# Editing a minibinder against a Bradyrhizobium AAA family ATPase

The target is an AAA family ATPase from Bradyrhizobium.

Target sequence: MEEFAAADNVRLDEYADRGRRPPAYAAITPAVWKGTQPEQQCWLATGRVPSGDLTIMSGNGGSGKTEVATQLLVNVAAGRPDWLGCVIEPGPALFLSCEEPEHNIRDRVERICRHRCIDPYNLPDLHMVFPDLESTWLVHAGKDGRLSRAPLLNWLEAWIVQHKPSLVVIDNVAAVFDGDAIARRQVRAFLAMLRKTARDHDTAIVLLDHPSVRGMADGSGTANSVDWRNSVRSMLHLSDPEKDDPDARTLTVTKSNYGRTGEKVTLRWEGLTFTTAMAGETSSYRAAADRDIEDLFLRLLDKRNAQGRPVHGKTAKGSAPAEFVLDPEAAGVTAEAFRKGMERLFARGAIRNVETGSPSKRRQHIERVTP

Starting binder: EELDPTGFPPDESRARRRLRRELRERWAAAARRTGGRLSPASRAEFASLFRFLRGSPQSAEELAPRVRAV

Computed backbone of the complex, before any changes:
């Protein structure tokens, strides 16, 4: 008799009644908004990648989606204002690279940096991790179809808490999701977890994925099923190479709850990186890169002249391009890029040739033209 | 009152988001004026302000003059 009374310090009706209590919500009316401005979406990359949410970037193998994502990572970490024609927010960035060996990522980072005149060895805000191939899972599906956390997810969340990144890129779904990509419940749980992480830490998460053949055929860029599309508010798709122009790609906003769906940008592979394509014309970003090289040239020129170690503009030993490529400040800029920059500086009269010495021992060197 | 998911009171969180948007507009404008070639010092100041708005104990009110100076 007493066993029922002693065992029920929590009465059954009291226990059951807990789930019936209404939450303590306070409804509001529009009057509470008077005198304030509506909040607007913050972007990691304007129109393409919202801050505080998950974006899926889809693309087949060989499309270049890891290249495009690595360009974003590098520019965010380097404090550059642009990525493929849109404004981006600077800050710490993490690449969770679960697909490719480290040396492939190194090659890609170094090429992007060379093209953008960034010193790859002074990029403290670019963080990369290369988990062991047997340990890339963020989640596992059990026999009952429920997802459980893998150790790498705990590491990722702790890293995000500690470093407060602007951007996390995860390469890719197949490496991190140990579940059934067409199982609605598993897909929703996985994506909701990543979206919550992004929201709670005010970071942008970009998840790389390979679309199914059906998704490619209908142009949706849907990763594996309709459930992937329905479970996120932001999707990008990188097209396959064009048959008639294998260096061209299109990056499309295929879903956006925050901006315009359907926006596109044409990309072109230009030997080192993808750039935004211009119809035979220099873009504003190409012109900015050209001016960066010209400014570097002038800085190195002033340095050499101040040291009494002048350089010349000819194609011989001691030329400015040949000497400047050896300077640590050159940051991987090639001799050809310096030569082209030198030609542009001569063409606009910013530098000139100066002759010195006796008639039998004349030498030429370059000086900056000052007003 | 309760903190929102970012760990700040709701009023502070709203103020930080407004200030971050203002900072972003100034960032975009600076990028356009310079053709993407901001000085290293300017880039560092913008990056520092964005980082502070994400997680610094300094309030939006304390950060606002620095944002408006760039």
């Amino acid at each position: 008799m007493e066993e029922f009374a002693a065992a029920d310090n929590v009465r059954l009706d009291e226990y059951a009644d807990r789930g019936r209590r209404p939450p303590a919500y306070a409804a509001i009316t529009p009057a509470v908004w008077k005198g304030t401005q509506p909040e607007q979406q913050c972007w990691l990359a304007t129109g393409r990648v919202p801050s505080g949410d998950l974006t899926i970037m889809s693309g087949n193998g060989g499309s270049g989606k890891t290249e495009v994502a690595t360009q974003l990572l590098v520019n965010v970490a380097a404090g550059r204002p642009d990525w493929l024609g849109c404004v981006i927010e600077p800050g710490p960035a993490l690449f969770l690279s679960c697909e490719e060996p480290e040396h492939n990522i190194r090659d890609r980072v170094e090429r992007i940096c060379r093209h953008r005149c960034i010193d790859p060895y002074n990029l403290p805000d670019l963080h990369m991790v290369f988990p062991d191939l047997e340990s890339t899972w963020l989640v596992h599906a059990g026999k009952d179809g429920r997802l459980s956390r893998a150790p790498l997810l705990n590491w990722l969340e702790a890293w995000i808490v500690q470093h407060k990144p602007s951007l996390v890129v995860i390469d890719n779904v197949a490496a991190v999701f140990d579940g059934d990509a067409i199982a609605r419940r598993q897909v929703r749980a996985f994506l909701a977890m990543l979206r919550k992480t992004a929201r709670d830490h005010d970071t942008a998460i970009v998840l790389l994925d390979h679309p199914s053949v059906r998704g490619m055929a209908d142009g949706s860029g849907t990763a594996n099923s309709v459930d992937w599309r329905n479970s996120v508010r932001s999707m990008l798709h990188l097209s396959d190479p064009e048959k008639d122009d294998p260096d061209a790609r299109t990056l499309t906003v295929t879903k956006s709850n925050y901006g315009r769906t359907g926006e596109k940008v044409t990309l072109r592979w230009e030997g080192l990186t993808f750039t935004t394509a211009m119809a035979g014309e220099t873009s504003s970003y190409r012109a900015a890169a050209d001016r960066d090289i010209e400014d570097l040239f002038l800085r190195l020129l002033d340095k050499r002249n101040a040291q009494g170690r002048p350089v010349h503009g000819k194609t011989a030993k001691g030329s400015a391009p040949a000497e400047f490529v050896l300077d640590p400040e050159a940051a991987g800029v090639t001799a050809e890029a310096f030569r082209k920059g030198m030609e542009r500086l001569f063409a606009r009269g910013a530098i000139r040739n100066v002759e010195t010495g006796s008639p039998s021992k004349r030498r030429q060197h370059i000086e900056r033209v000052t007003p | 009152e309760e903190l929102d998911p970012t760990g700040f009171p709701p009023d502070e969180s709203r103020a930080r988001r407004r200030l971050r948007r203002e900072l972003r507009e100034r960032w975009a404008a600076a990028a356009r004026r310079t053709g993407g070639r901001l000085s290293p010092a300017s880039r560092a100041e913008f990056a520092s302000l964005f980082r502070f708005l994400r997680g610094s104990p300094q309030s939006a009110e304390e950060l606002a003059p620095r944002v408006r100076a760039v």

All structures and outcomes here are computed: a prediction, not an assay, decides each comparison.

## 1. R37G and S42E

Binder loop residue R37 lies against target A288 and R291 and forms salt bridges with D292 and D295. S42, in binder helix 2, has no steady contact.

The model says R37G with S42E strengthens the interface. G37 hydrogen-bonds to target R291 through its backbone, and E42 forms a salt bridge with the same arginine. Binder R43 and P40 take over contact with target D292 and D295, respectively. Trading a positive neighbour of R291 for a negative one plausibly helps, though neither edit is tested alone. Both carry forward, making this mutant the incumbent, the best design so far.

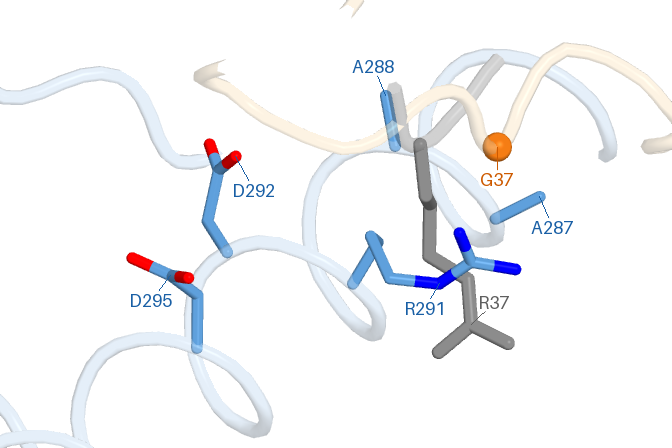
R37G near target R291, D292 and D295, with the old side chain gray, the new residue orange and target residues blue. Only one of the repeated predictions is pictured each time, with dashes for its possible hydrogen bonds; some don't hold up in repeat predictions, and the text doesn't count them.

## 2. R24F

In binder helix 1, R24 rests against target W43, V87 and I88, hydrogen-bonding to T46 and the backbones of W43 and V87.

R24F is likely an improvement. F24 gives up those hydrogen bonds and lies across target V87, I88 and E89, while binder R21 picks up a hydrogen bond to target Q40. The valine and isoleucine patch seems to prefer a nonpolar ring to a charge that is costly to pull out of water. R24F joins the incumbent.

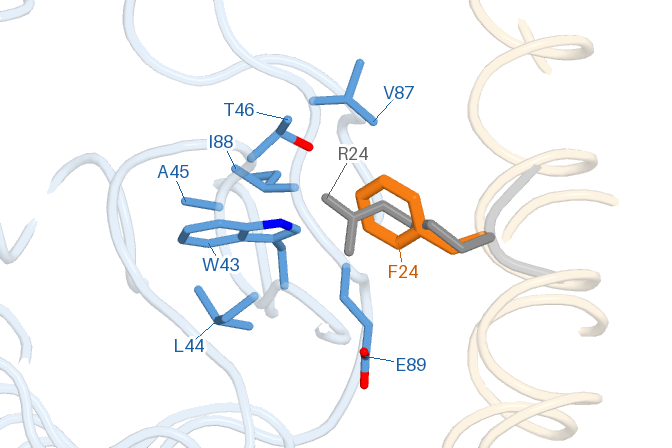
R24F with target W43, T46, V87, I88 and E89.

## 3. P9T and S13R

Neither binder P9, in a loop, nor S13, in helix 1, touches the target steadily.

Following P9T and S13R, the binder is predicted to bind about as tightly as the incumbent. Neither new side chain finds a partner, and added contacts elsewhere, binder P5 with target H201 and binder R51 with target K164, bring no clear benefit. Neither edit is kept.

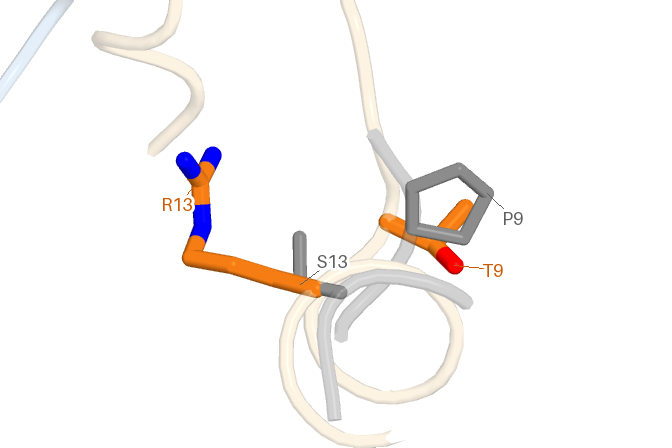
P9T and S13R, with no target residue close enough to draw.

## 4. S13R

This mutant takes S13R alone, replacing a helix 1 serine that has no lasting target contact.

The model says S13R leaves the interface about as strong as before. R13 also stays unengaged, which probably explains the result. Binder R20 settles against target D202, and binder R54 loses its hydrogen bond to target S166. The incumbent stays.

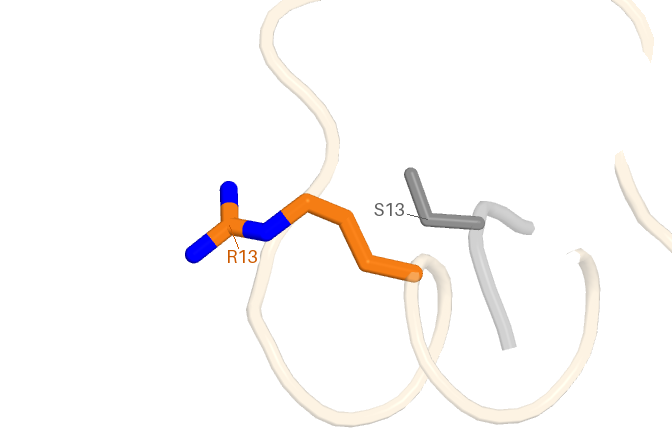
S13R, with no target residue within drawing range.

## 5. P40S

P40, in binder helix 2, leans on target D295.

P40S is likely a wash. S40 hydrogen-bonds to D295 through both backbone and side chain. New hydrogen bonds need not be a net gain, since they may just replace bonds to water. The incumbent keeps proline.

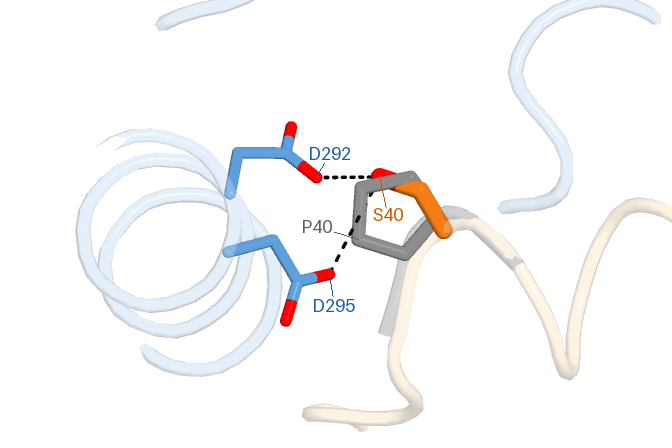
P40S beside target D292 and D295.

## 6. R21Q and G37Y

Binder R21, in helix 1, touches target Q40 and C42 and hydrogen-bonds to Q40 and the Q41 backbone. The backbone of binder loop residue G37 bonds to target R291.

Following R21Q and G37Y, the binder is expected to bind less tightly. Q21 still engages Q40 and C42 but loses Q41. Y37 lies against target A287, A288 and R291 without the backbone bond, and binder P40 leaves target D295. The shorter reach at 21 or a loop disturbed by tyrosine could be responsible. Both edits are dropped.

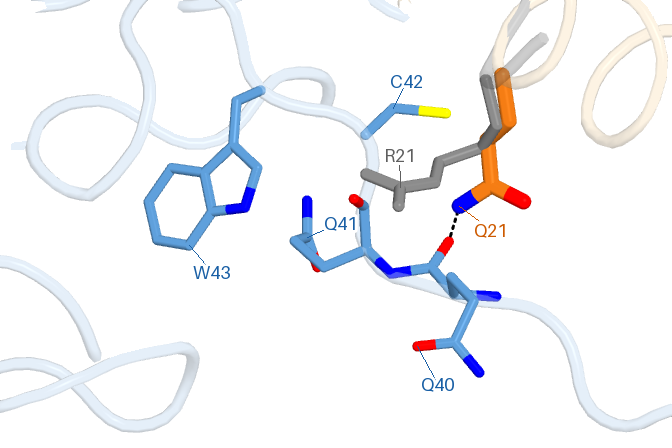
R21Q with target Q40, Q41, C42 and W43.

## 7. A29E

Binder A29 sits in helix 1 without a steady target partner.

The model says A29E leaves the interface intact, with no clear gain. E29 has no partner either, so the added charge apparently matters little here. The incumbent is unchanged.

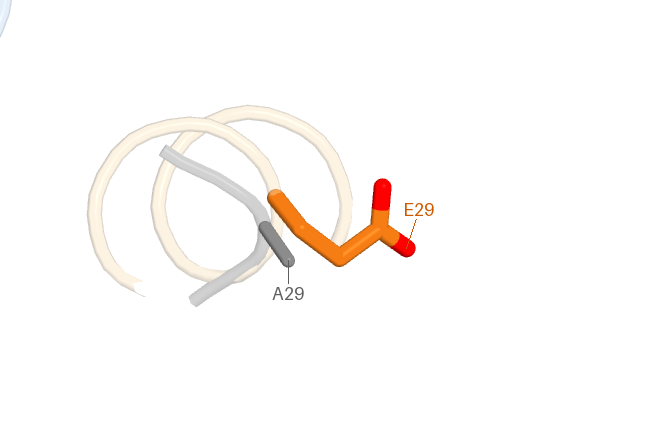
A29E, with no target residue near enough to show.

## 8. E25R and A29E

Here A29E comes with a charge reversal at E25, another binder helix 1 residue lacking regular target contact.

The pair is likely a wash. Neither R25 nor E29 engages the target, and binder R21 loses its hydrogen bond to target Q40 at no evident cost. Neither edit carries forward.

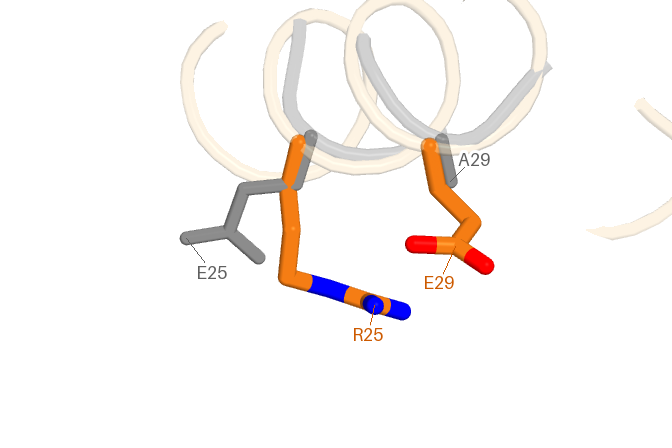
E25R and A29E, with no target residue close enough to appear.

## 9. G36Y

Binder loop residue G36 only grazes target P81, S284, A287 and A288.

Following G36Y, predicted binding is about as tight as the incumbent's. Y36 spreads over target P81, D82, V87 and S284. However, binder R20 trades its salt bridge with target D202 for a backbone hydrogen bond, and binder W27 and R54 lose packing against target G79 and S166, respectively. The gains and losses may cancel. Glycine stays.

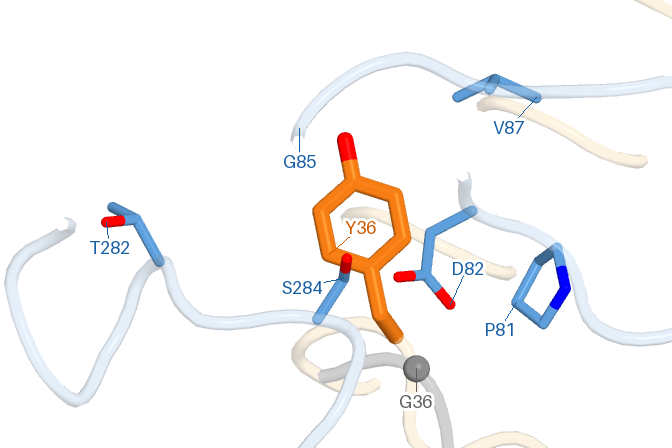
G36Y among target P81, D82, V87 and S284.

## 10. W27Y and R54H

Binder W27, in helix 1, covers target G79, P81 and P90 and hydrogen-bonds to the I88 backbone. Binder R54, in helix 2, forms a salt bridge with target E89, touches D202, and hydrogen-bonds to S166 and the K164 and P165 backbones.

The model says W27Y with R54H weakens the interface. Y27 keeps both proline contacts but bonds to the G79 backbone instead of I88. H54 hydrogen-bonds to E89 and the D202 backbone, losing the salt bridge and the K164 to S166 contacts. Histidine, shorter and mostly neutral, probably cannot span this site, though the smaller ring at 27 may also contribute. Both edits are discarded.

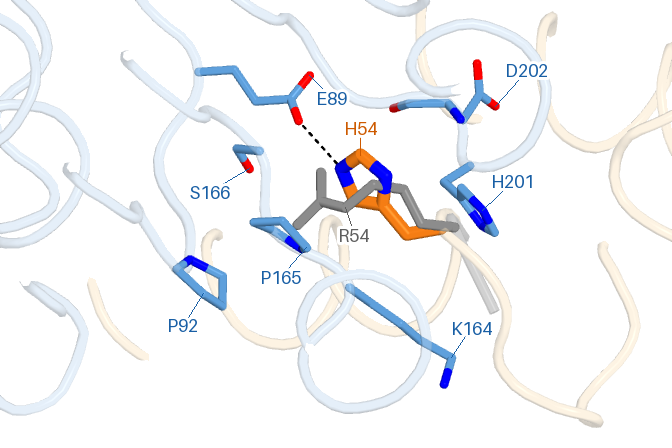
R54H with target E89, K164, P165, S166 and D202.

## 11. P40A and R54E

Both edits fall in binder helix 2, where P40 touches target D295 and R54 links target E89 to the K164 to S166 loop.

This pair is likely a large setback. The mutant cannot be placed reliably on the target, so its contacts are unknown. R54E is the main suspect, as it would put a negative charge near target E89 and D202, and position 40 has already tolerated serine. Still, P40A is not tested alone. The incumbent stands.

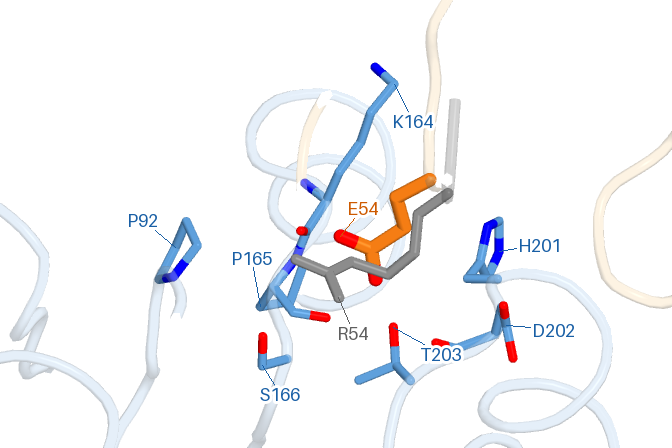
R54E, with the mutant laid onto the incumbent's pose, near target K164, P165, S166 and D202.

## 12. R17Q and F50Y

Binder R17, in helix 1, forms a salt bridge with target E39. Binder F50, in helix 2, rests on target E89 and P90.

Following R17Q and F50Y, the binder is predicted to bind far less tightly. No trustworthy bound arrangement emerges, so contacts cannot explain the loss. Glutamine cannot make the salt bridge, and tyrosine's hydroxyl might fit poorly at 50, but their effects cannot be separated. Neither is kept.

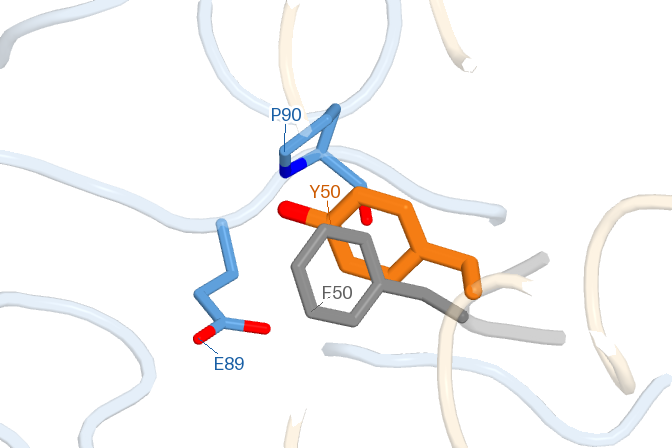
F50Y with target E89 and P90.

## 13. P5S and R43F

Binder loop residue P5 touches target D200. Binder R43, in helix 2, forms a salt bridge with target D292, hydrogen-bonds to the A78 backbone and touches G79, close to the like-charged R80.

The model says P5S with R43F greatly weakens the interface. S5 hydrogen-bonds to target R199 and D200, while F43 retains only G79. Binder P40 and A47 also lose target D295 and P90, respectively. Removing the arginine's polar links may loosen helix 2, although a role for P5S cannot be excluded. Both edits are rejected.

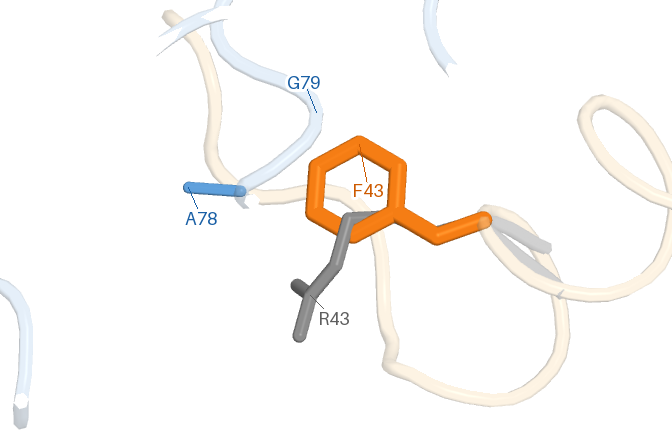
R43F, with the old binder laid onto the new pose, beside target A78 and G79.

## 14. S39M

Binder S39, in the loop before helix 2, sits against target R291.

S39M is likely a wash. M39 keeps that contact and also reaches target D295, but a greasy side chain probably gains little on such a charged surface. The incumbent keeps serine.

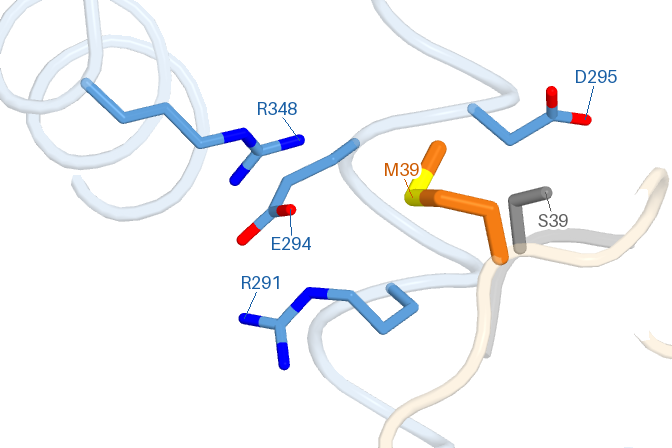
S39M near target R291, E294, D295 and R348.

## What this target wants from a binder

The best design is mutant 2, carrying R24F, R37G and S42E. It is predicted to be far better than the start, with a confidently modelled interface.

Final binder: EELDPTGFPPDESRARRRLRRELFERWAAAARRTGGGLSPAERAEFASLFRFLRGSPQSAEELAPRVRAV

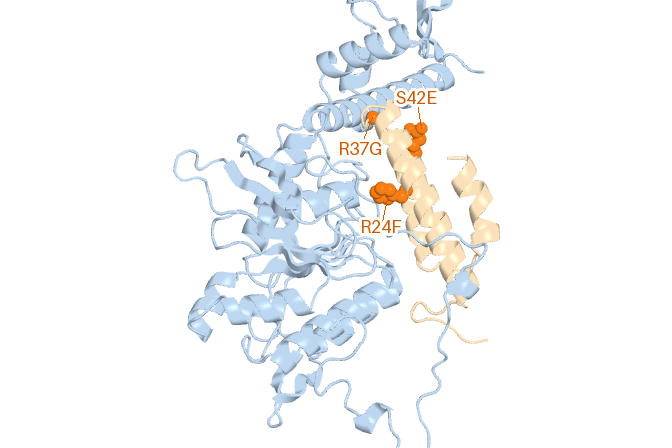
The whole final complex, with the target pale blue, the binder pale orange and side chains that differ from the start as orange spheres.

The predictions favor nonpolar cover over target P81 and V87 to P90, supplied by binder F24, W27 and F50 with the small A28, A31 and A47. Of these, only F24 is isolated as a gain.

Around that patch they favor complementary charges: binder R17 with target E39, R20 with target E89 and D202, R43 with target D292, and R54 with target E89 and the nearby loop backbone. Facing target R291, they favor binder G37 together with an acidic E42.

Edits at the unengaged binder positions 9, 13, 25 and 29 make little predicted difference, as do extra contacts from 36, 39 and 40. The predictions argue against replacing the binder's arginines at 17, 21, 43 and 54, or placing tyrosine at 27, 37 or 50, though each of those warnings rests on paired edits.